The starting design is a 116-residue nanobody modelled against SdhE, an FAD assembly factor from Pseudomonadota. All structures and binding effects here are computed estimates that only experiments could confirm.

Target: MTGDAELETRRKRLLYRSVYRGNKENDILLGQFAQAHIEGFGALELDQYERLLNTSDNDIFDWITGKADVPPEADTPVLRQLLAFKVRF

Starting design: EVKLVESGGGLVQPGGSLRLSCAASGSSSRLYLMGWYRQTPGKQRDLVADITLGGITDYGDSVKGRFTISRDNTKNTVYLQMNSLKPEDTAVYYCYGKRGVLNEYWGQGTQVTVSS

Computed backbone of the complex, before any changes:
Amino acid sequence: MTGDAELETRRKRLLYRSVYRGNKENDILLGQFAQAHIEGFGALELDQYERLLNTSDNDIFDWITGKADVPPEADTPVLRQLLAFKVRF
Amino acid sequence: EVKLVESGGGLVQPGGSLRLSCAASGSSSRLYLMGWYRQTPGKQRDLVADITLGGITDYGDSVKGRFTISRDNTKNTVYLQMNSLKPEDTAVYYCYGKRGVLNEYWGQGTQVTVSS
């Protein structure tokens, strides 16, 4: 039986990856974001978020600070939510 | 520095239409996120609509199906087409934009009044 249990396992894994990346600013932003949103993510949002988490820390940092434009292939509803998120540093 | 300039507000009858424009100018005026919030006196600004550089849109629940956001990236300009306007749409509409998580910019606001 797949489904809800598989999604919940995936949510826990991606939450862990959000908090423990090794870049202080990205850990804070992605950790807070995941904690606020990941329970509401279904399979589509989890796919988008996992793809974001597979992106290098330098690219993520450059997007969240505005140093580089988000390329079209990385632009997703989940990324929009991240960049609109009110983080506490 | 980025400057946001709105245009297109005014007085319109219920059921009517207006189109708002907002142009971003200045150094590094290419913004990832552009859109509108609106505010009535004594209340917080509420999201009306926004759109990403790649075309991902979001709308406030009360305007879905009636308002359409679009942007022209060559002009760094965002447009809001407002159809089927109602008296409760009366507000000051503020253009806003973000380059990153902490780089937020706001326009001066333009009044939209829907009244017979």

Numbering is sequential along each chain and follows no antibody scheme. In CDR1, the binder's Arg30 pairs with target Asp69, while its Tyr32 rests on target Val70, Asp75, Arg80 and Leu83. From CDR2, Asp50 and Asp58 form salt bridges with the target's Arg80. CDR3 sets Val101 against a hydrophobic patch formed by the target's helical residues Leu29, Ile64 and Leu83. Each round mutates the best design so far, and only improvements carry forward.

## Round 1: Glu104Tyr

Glu104, in CDR3, forms a salt bridge with target Lys86. Replacing it with tyrosine probably makes a much worse binder. No reliable pose emerges, perhaps because the starting arrangement depends on that charge pair.

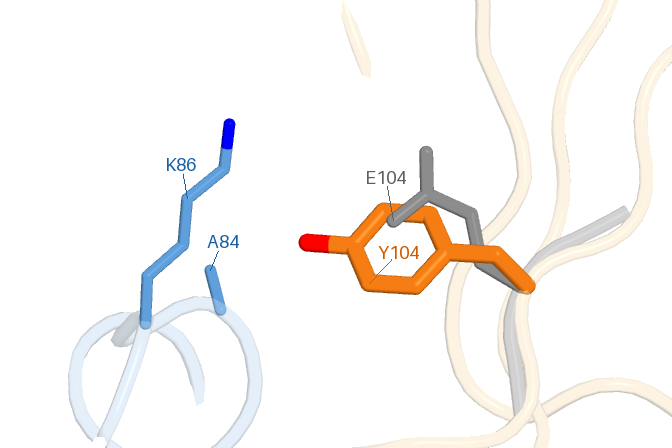
Glu104Tyr near Ala84 and Lys86, with the old side chain gray, the new one orange and target residues blue. The close-ups each come from a single predicted structure, whose polar contacts are dashed; the description keeps to bonds found in a majority of the models.

## Round 2: Gly54Asp

Gly54, in CDR2, hydrogen-bonds through its backbone to target Asp75. In this binder, Gly54Asp is predicted to boost binding, and it is kept. The aspartate packs against target Arg80 and forms a salt bridge, the likely source of the gain.

The pose also shifts. The binder's Arg30 trades target Asp69 for Asp75, though it now approaches the like-charged Arg80. Its Tyr32 leaves target Val70 and Asp75 and reaches Ala84.

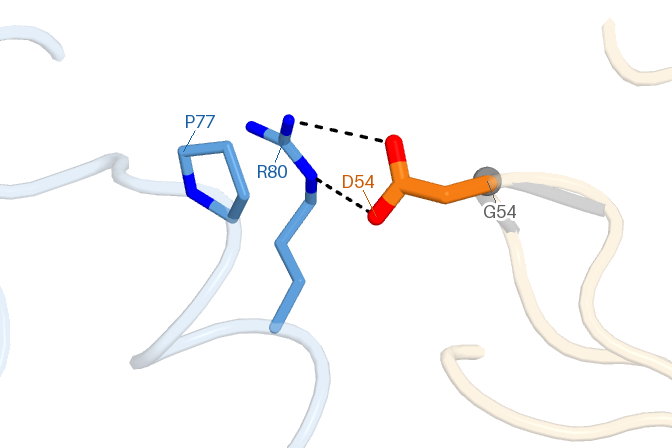
Gly54Asp near target Pro77 and Arg80, with the old binder laid onto the new pose.

## Round 3: Leu102Asp

Leu102, in CDR3, packs against target Ile64, Thr65 and Phe89. The Leu102Asp variant is predicted to bind about as tightly as the best design so far, so leucine stays. Aspartate loses packing and sits near the target's negative Glu25, but preserves a backbone hydrogen bond with Ile64, which may matter more than the side chain.

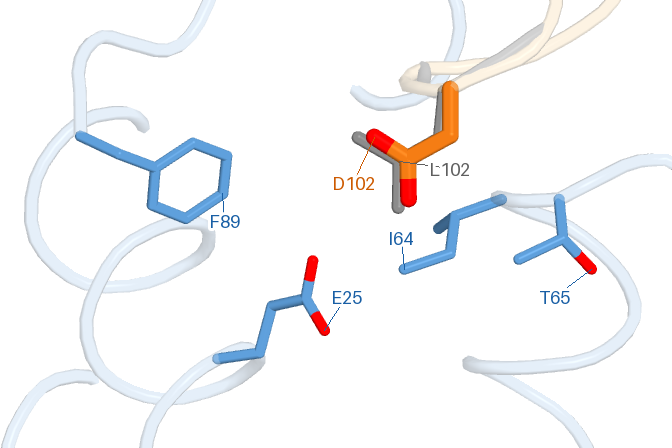
Leu102Asp beside target Glu25, Ile64, Thr65 and Phe89.

## Round 4: Leu53Trp

Leu53, in CDR2, only grazes target Arg80. Tryptophan here is probably a neutral change and is not adopted. Its ring packs against the arginine, apparently to little benefit.

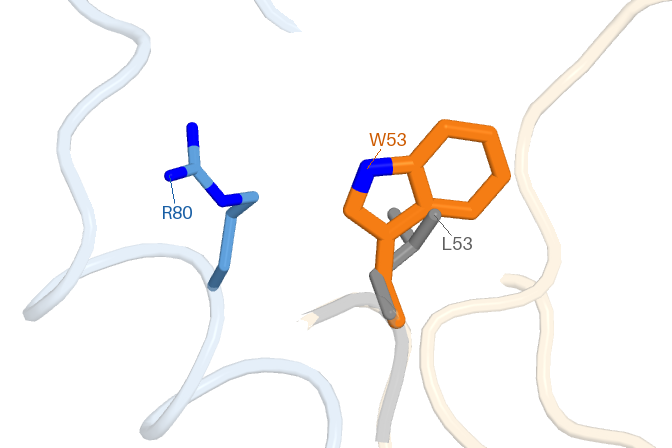
Leu53Trp beside target Arg80.

## Round 5: Asp50Asn and Leu53Tyr

In the shifted pose, CDR2's Asp50 pairs with target Lys86, while Leu53 brushes Arg80. Together, Asp50Asn and Leu53Tyr are predicted to reduce binding. Tyr53 packs on Arg80, but Asn50 finds no lasting partner, and the binder's Leu33 and Asp58 also lose Lys86. The missing charge is a plausible cause, though neither mutation is tested alone.

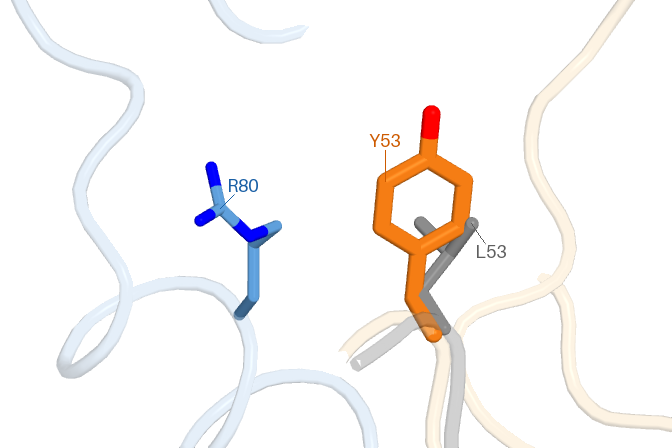
Leu53Tyr beside target Arg80.

## Round 6: Val101Ala

Val101 contacts target Leu29, Ile64, Leu83 and Val87. The modelled complex with the Val101Ala variant is tighter, making this the best design so far. Alanine still packs on Leu29 and Leu83, and its backbone now hydrogen-bonds with Leu83 as well as Ile64. The smaller side chain probably lets the loop settle closer.

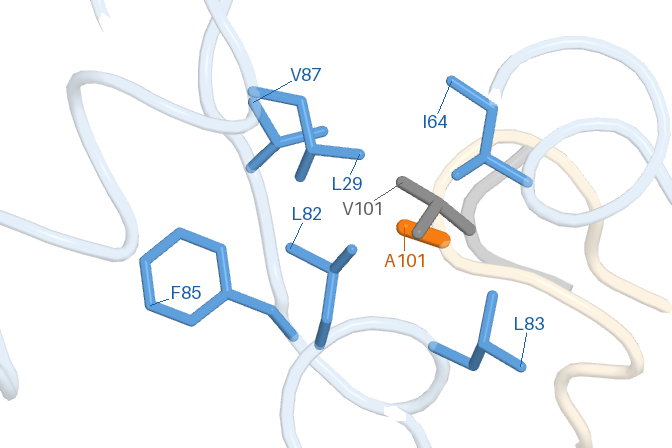
Val101Ala among target Leu29, Ile64, Leu83 and Val87.

## Round 7: Ser29Asn

The binder's Ser29, in CDR1, hydrogen-bonds to target Asp69. Asparagine probably makes little difference to binding, so serine remains. Asn29 holds no stable contact, suggesting that this bond contributes little.

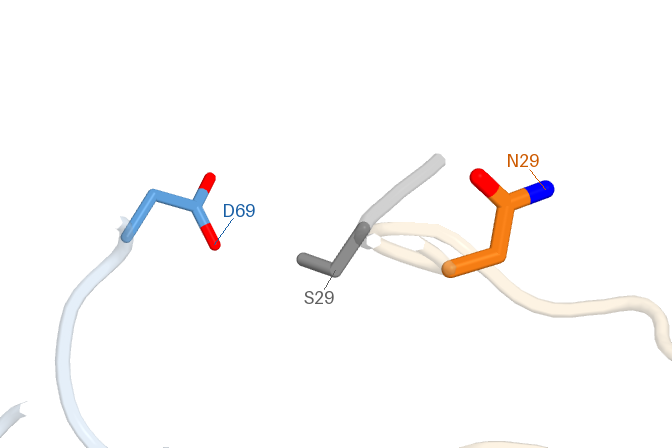
Ser29Asn near target Asp69.

## Round 8: Lys98Leu and Ala101Pro

In CDR3, Lys98 lies against target Lys86, and Ala101 sits on the hydrophobic patch. Lys98Leu and Ala101Pro together are predicted to strengthen binding, and both carry forward. Leu98 packs on target Ala84, while Pro101 contacts Leu29, Ile64 and Leu83 without alanine's backbone hydrogen bonds. The framework's Tyr37 gains a hydrogen bond to target Lys86 as Asp58 loses its salt bridge there.

Removing a positive charge beside a lysine could help, as could stiffening the loop, but the two effects cannot be separated.

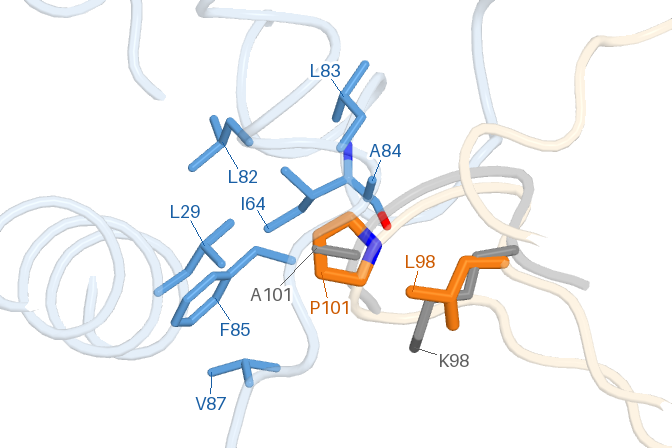
Lys98Leu and Ala101Pro near target Leu29, Ile64, Leu83 and Ala84.

## Round 9: Asp50Pro

Asp50 still pairs with target Lys86. The Asp50Pro variant is expected to bind far less tightly than the best design so far, and it has no dependable pose. Proline removes the charge and may also distort the backbone at the base of CDR2.

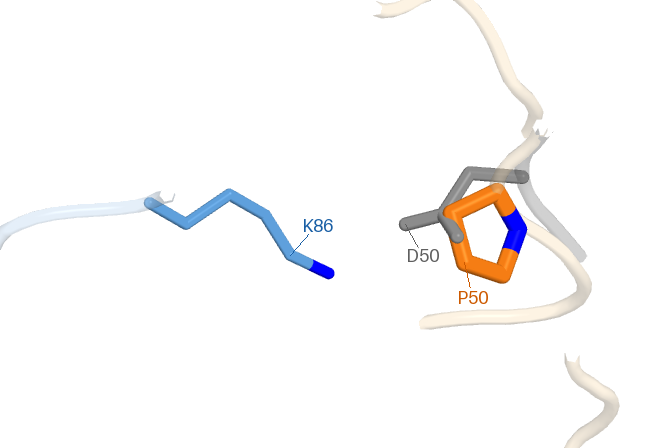
Asp50Pro near target Lys86, with the variant laid onto the earlier pose.

## Round 10: Tyr32Phe

Tyr32 lies across the target's helical Arg80, Leu83 and Ala84. Phenylalanine is probably an even trade for binding, and tyrosine is retained. The same contacts persist, so the hydroxyl appears dispensable.

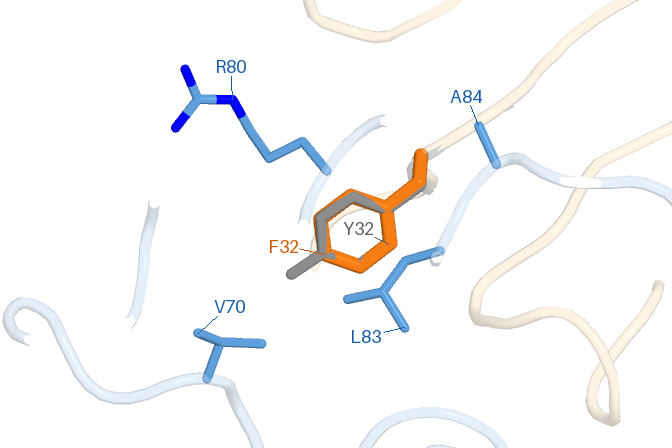
Tyr32Phe against target Arg80, Leu83 and Ala84.

## Round 11: Tyr32Met and Pro101Ile

Tyr32 and Pro101 both touch target Leu83. Combining Tyr32Met with Pro101Ile is predicted to reduce binding sharply, leaving no trustworthy pose. Both replacements are hydrophobic, so shape may be the problem: methionine lacks a flat ring, and isoleucine is bulkier than proline.

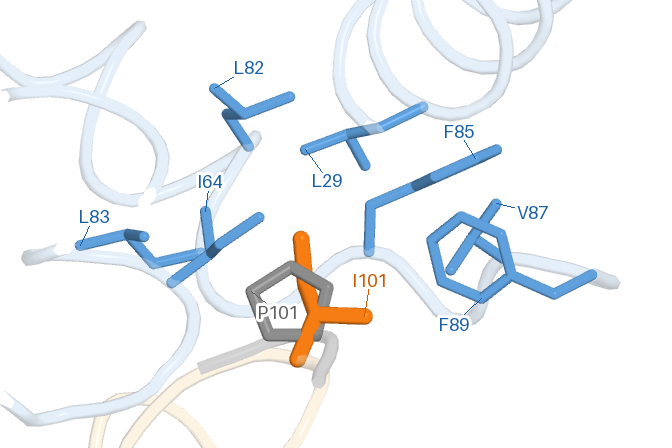
Pro101Ile near target Leu29, Ile64 and Leu83.

## Round 12: Tyr32Gly and Pro101Leu

The same two residues, on the target's Arg80 helix and hydrophobic patch, now become glycine and leucine. The computed complex is much weaker, and its pose is uncertain. Glycine removes the ring's packing and leucine may crowd the patch; either could be responsible.

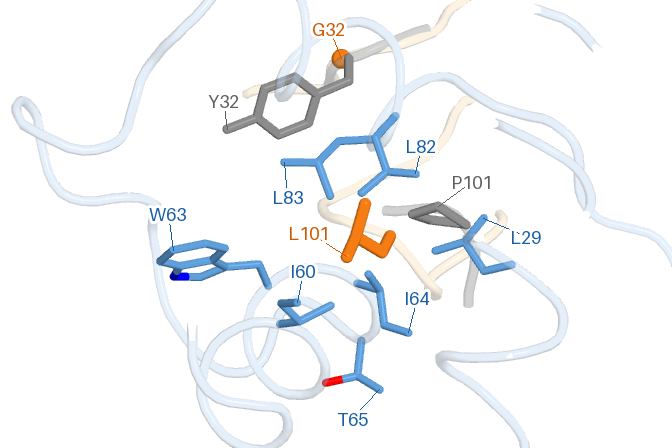
Tyr32Gly and Pro101Leu near target Leu29, Ile64 and Leu83, with the variant laid onto the earlier pose.

## Round 13: Asp54Asn

Asp54 forms a salt bridge with target Arg80. Asparagine here probably gives a far poorer binder. It manages only a hydrogen bond to Arg80, and the binder's Ser29 loses target Asp69. Because the two side chains are nearly the same size, charge is the likely difference.

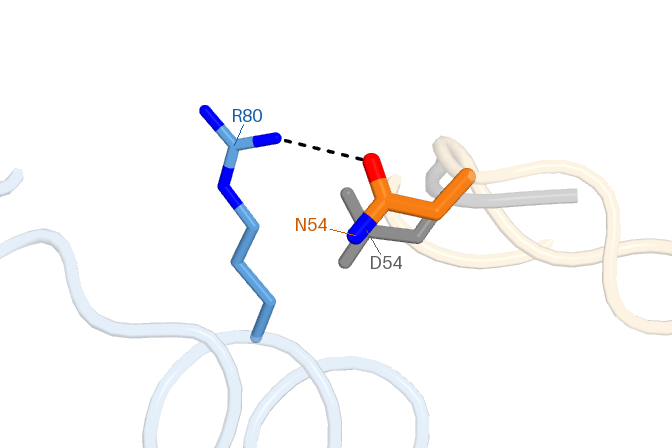
Asp54Asn beside target Arg80.

## Round 14: Gly100Ile

Gly100, in CDR3, lightly touches target Trp63, Ile64 and Leu83. In this binder, Gly100Ile is predicted to weaken binding greatly. No convincing pose is found; the loop may lack room for a branched side chain or need glycine's backbone freedom.

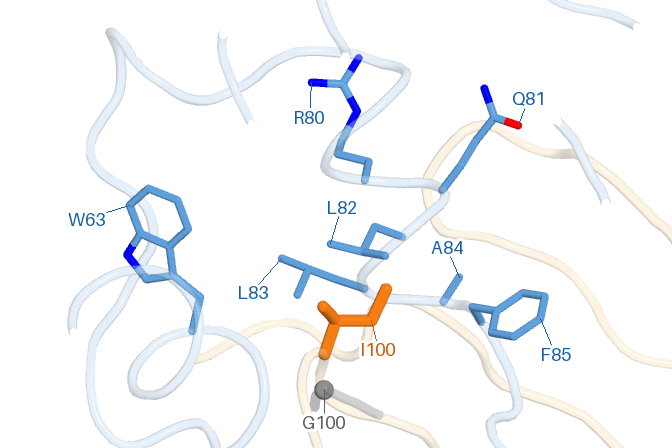
Gly100Ile near target Trp63 and Leu83, with the variant laid onto the earlier pose.

## Round 15: Leu98Phe

Leu98 rests on target Ala84. The Leu98Phe variant is predicted to bind much less tightly than the best design so far. It cannot be placed reliably, possibly because the rigid ring is too large for this spot.

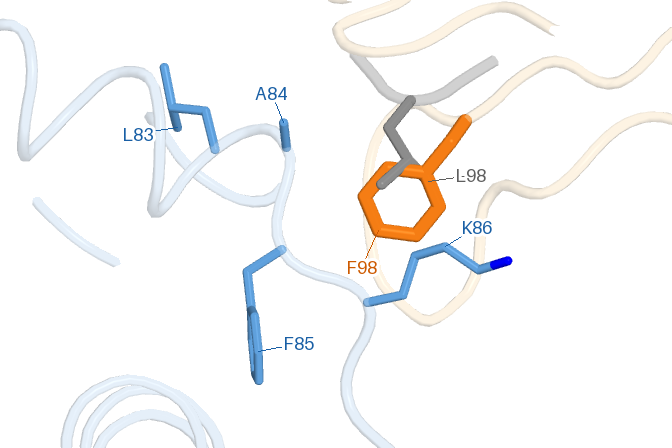
Leu98Phe near target Ala84 and Lys86.

## Round 16: Asp54Gly

Asp54, the partner of target Arg80, returns to its original glycine. The result is probably a much worse binder. No clear pose remains, which again suggests that this arrangement relies on the salt bridge.

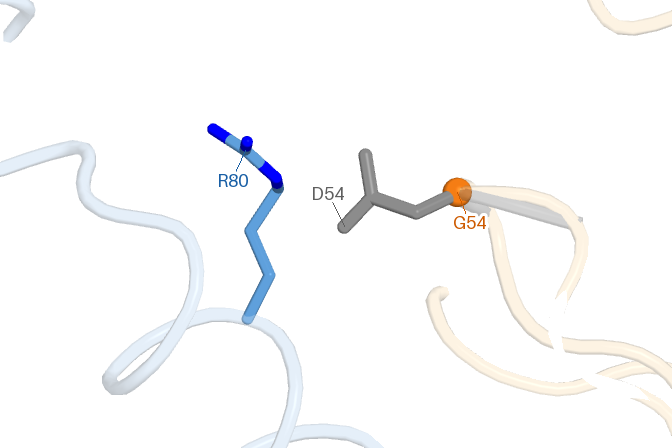
Asp54Gly near target Arg80, with the variant laid onto the earlier pose.

## Round 17: Tyr32Glu and Leu98Trp

Tyr32 and Leu98 share contact with target Ala84. Tyr32Glu with Leu98Trp is expected to cut binding severely, and the pose is unresolved. Glutamate may suit the nonpolar surface poorly despite the nearby target Arg80, and tryptophan is larger still than phenylalanine, but their separate costs are unknown.

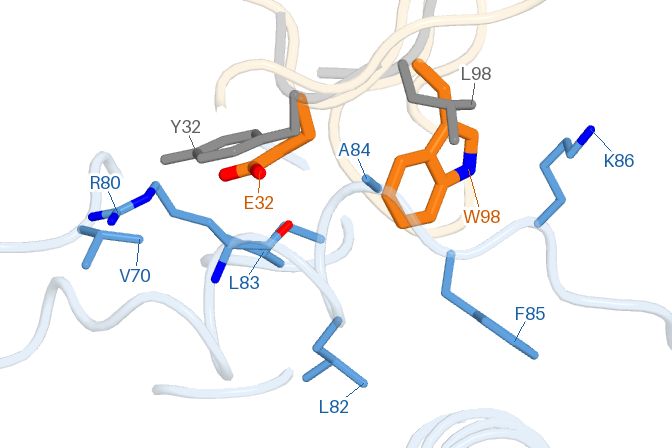
Tyr32Glu and Leu98Trp near target Arg80, Leu83 and Ala84, with the variant laid onto the earlier pose.

## Round 18: Leu33Ile and Pro101Gln

Leu33, in CDR1, packs on target Ala84 and Lys86, while Pro101 covers the hydrophobic patch. With Leu33Ile and Pro101Gln, the modelled complex is far weaker and lacks a credible pose. A polar glutamine seems ill suited to the patch, although isoleucine's different branching could also contribute.

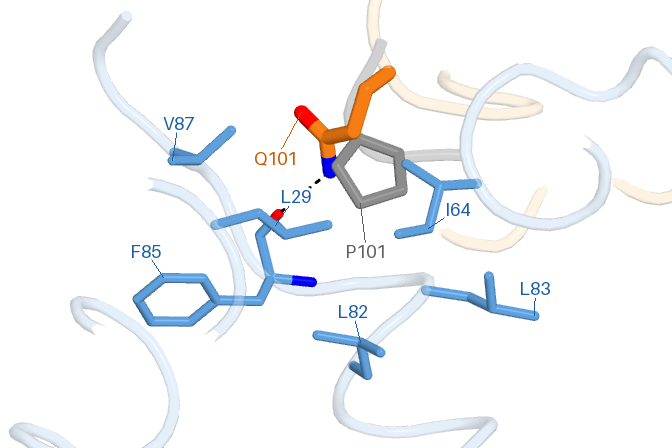
Pro101Gln near target Leu29, Ile64 and Leu83.

## Round 19: Pro101Val

Pro101, on target Leu29, Ile64 and Leu83, reverts to valine. This probably makes a much weaker binder. Valine packs on Leu29, Leu83 and Val87 and restores the backbone bond to Ile64, while the binder's Asp58 replaces Tyr37 at target Lys86. These contacts do not explain so large a loss, but proline's compact, rigid shape may fit better.

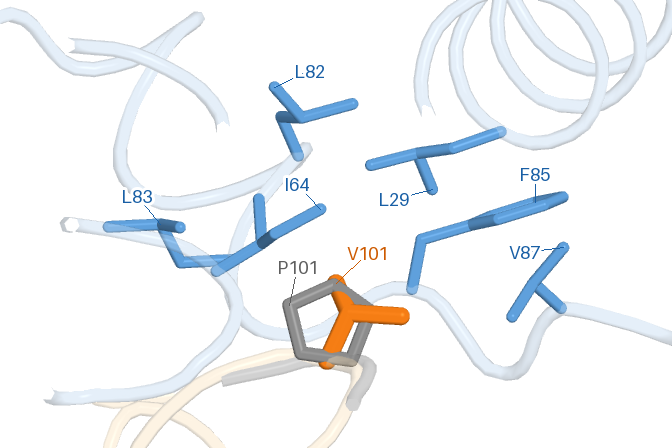
Pro101Val among target Leu29, Ile64, Leu83 and Val87.

## What the predictions favor

The best design overall comes from round 8. It carries Gly54Asp, Lys98Leu and Val101Pro, the last by way of alanine, and is predicted to bind far better than the start, with a well-defined interface.

Final design: EVKLVESGGGLVQPGGSLRLSCAASGSSSRLYLMGWYRQTPGKQRDLVADITLDGITDYGDSVKGRFTISRDNTKNTVYLQMNSLKPEDTAVYYCYGLRGPLNEYWGQGTQVTVSS

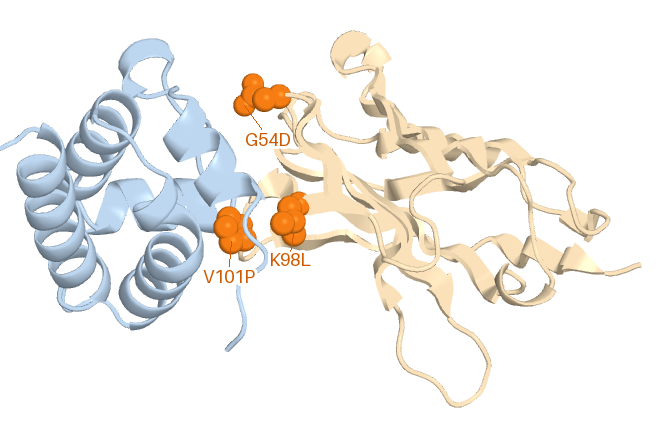
The whole final complex, with the target pale blue, the binder pale orange and side chains that differ from the start as orange spheres.

The predictions favor negative charges facing the target's Arg80 and Lys86, supplied by the binder's Asp54 and Asp50, with the clearer evidence at position 54. Along the target helix bearing Leu83 and Ala84, they favor an aromatic ring at binder position 32 and leucine at 98, and support keeping Leu33. The target's Leu29, Ile64 and Leu83 patch is best met by a compact residue at 101, proline or alanine, next to Gly100. Binder positions 29, 53 and 102 tolerate the single changes tried, without gain.

The changes to avoid are neutralizing either aspartate, enlarging positions 100 or 101, and placing an aromatic ring at 98. Losing the ring at 32 also looks risky, though it is tested only alongside other mutations.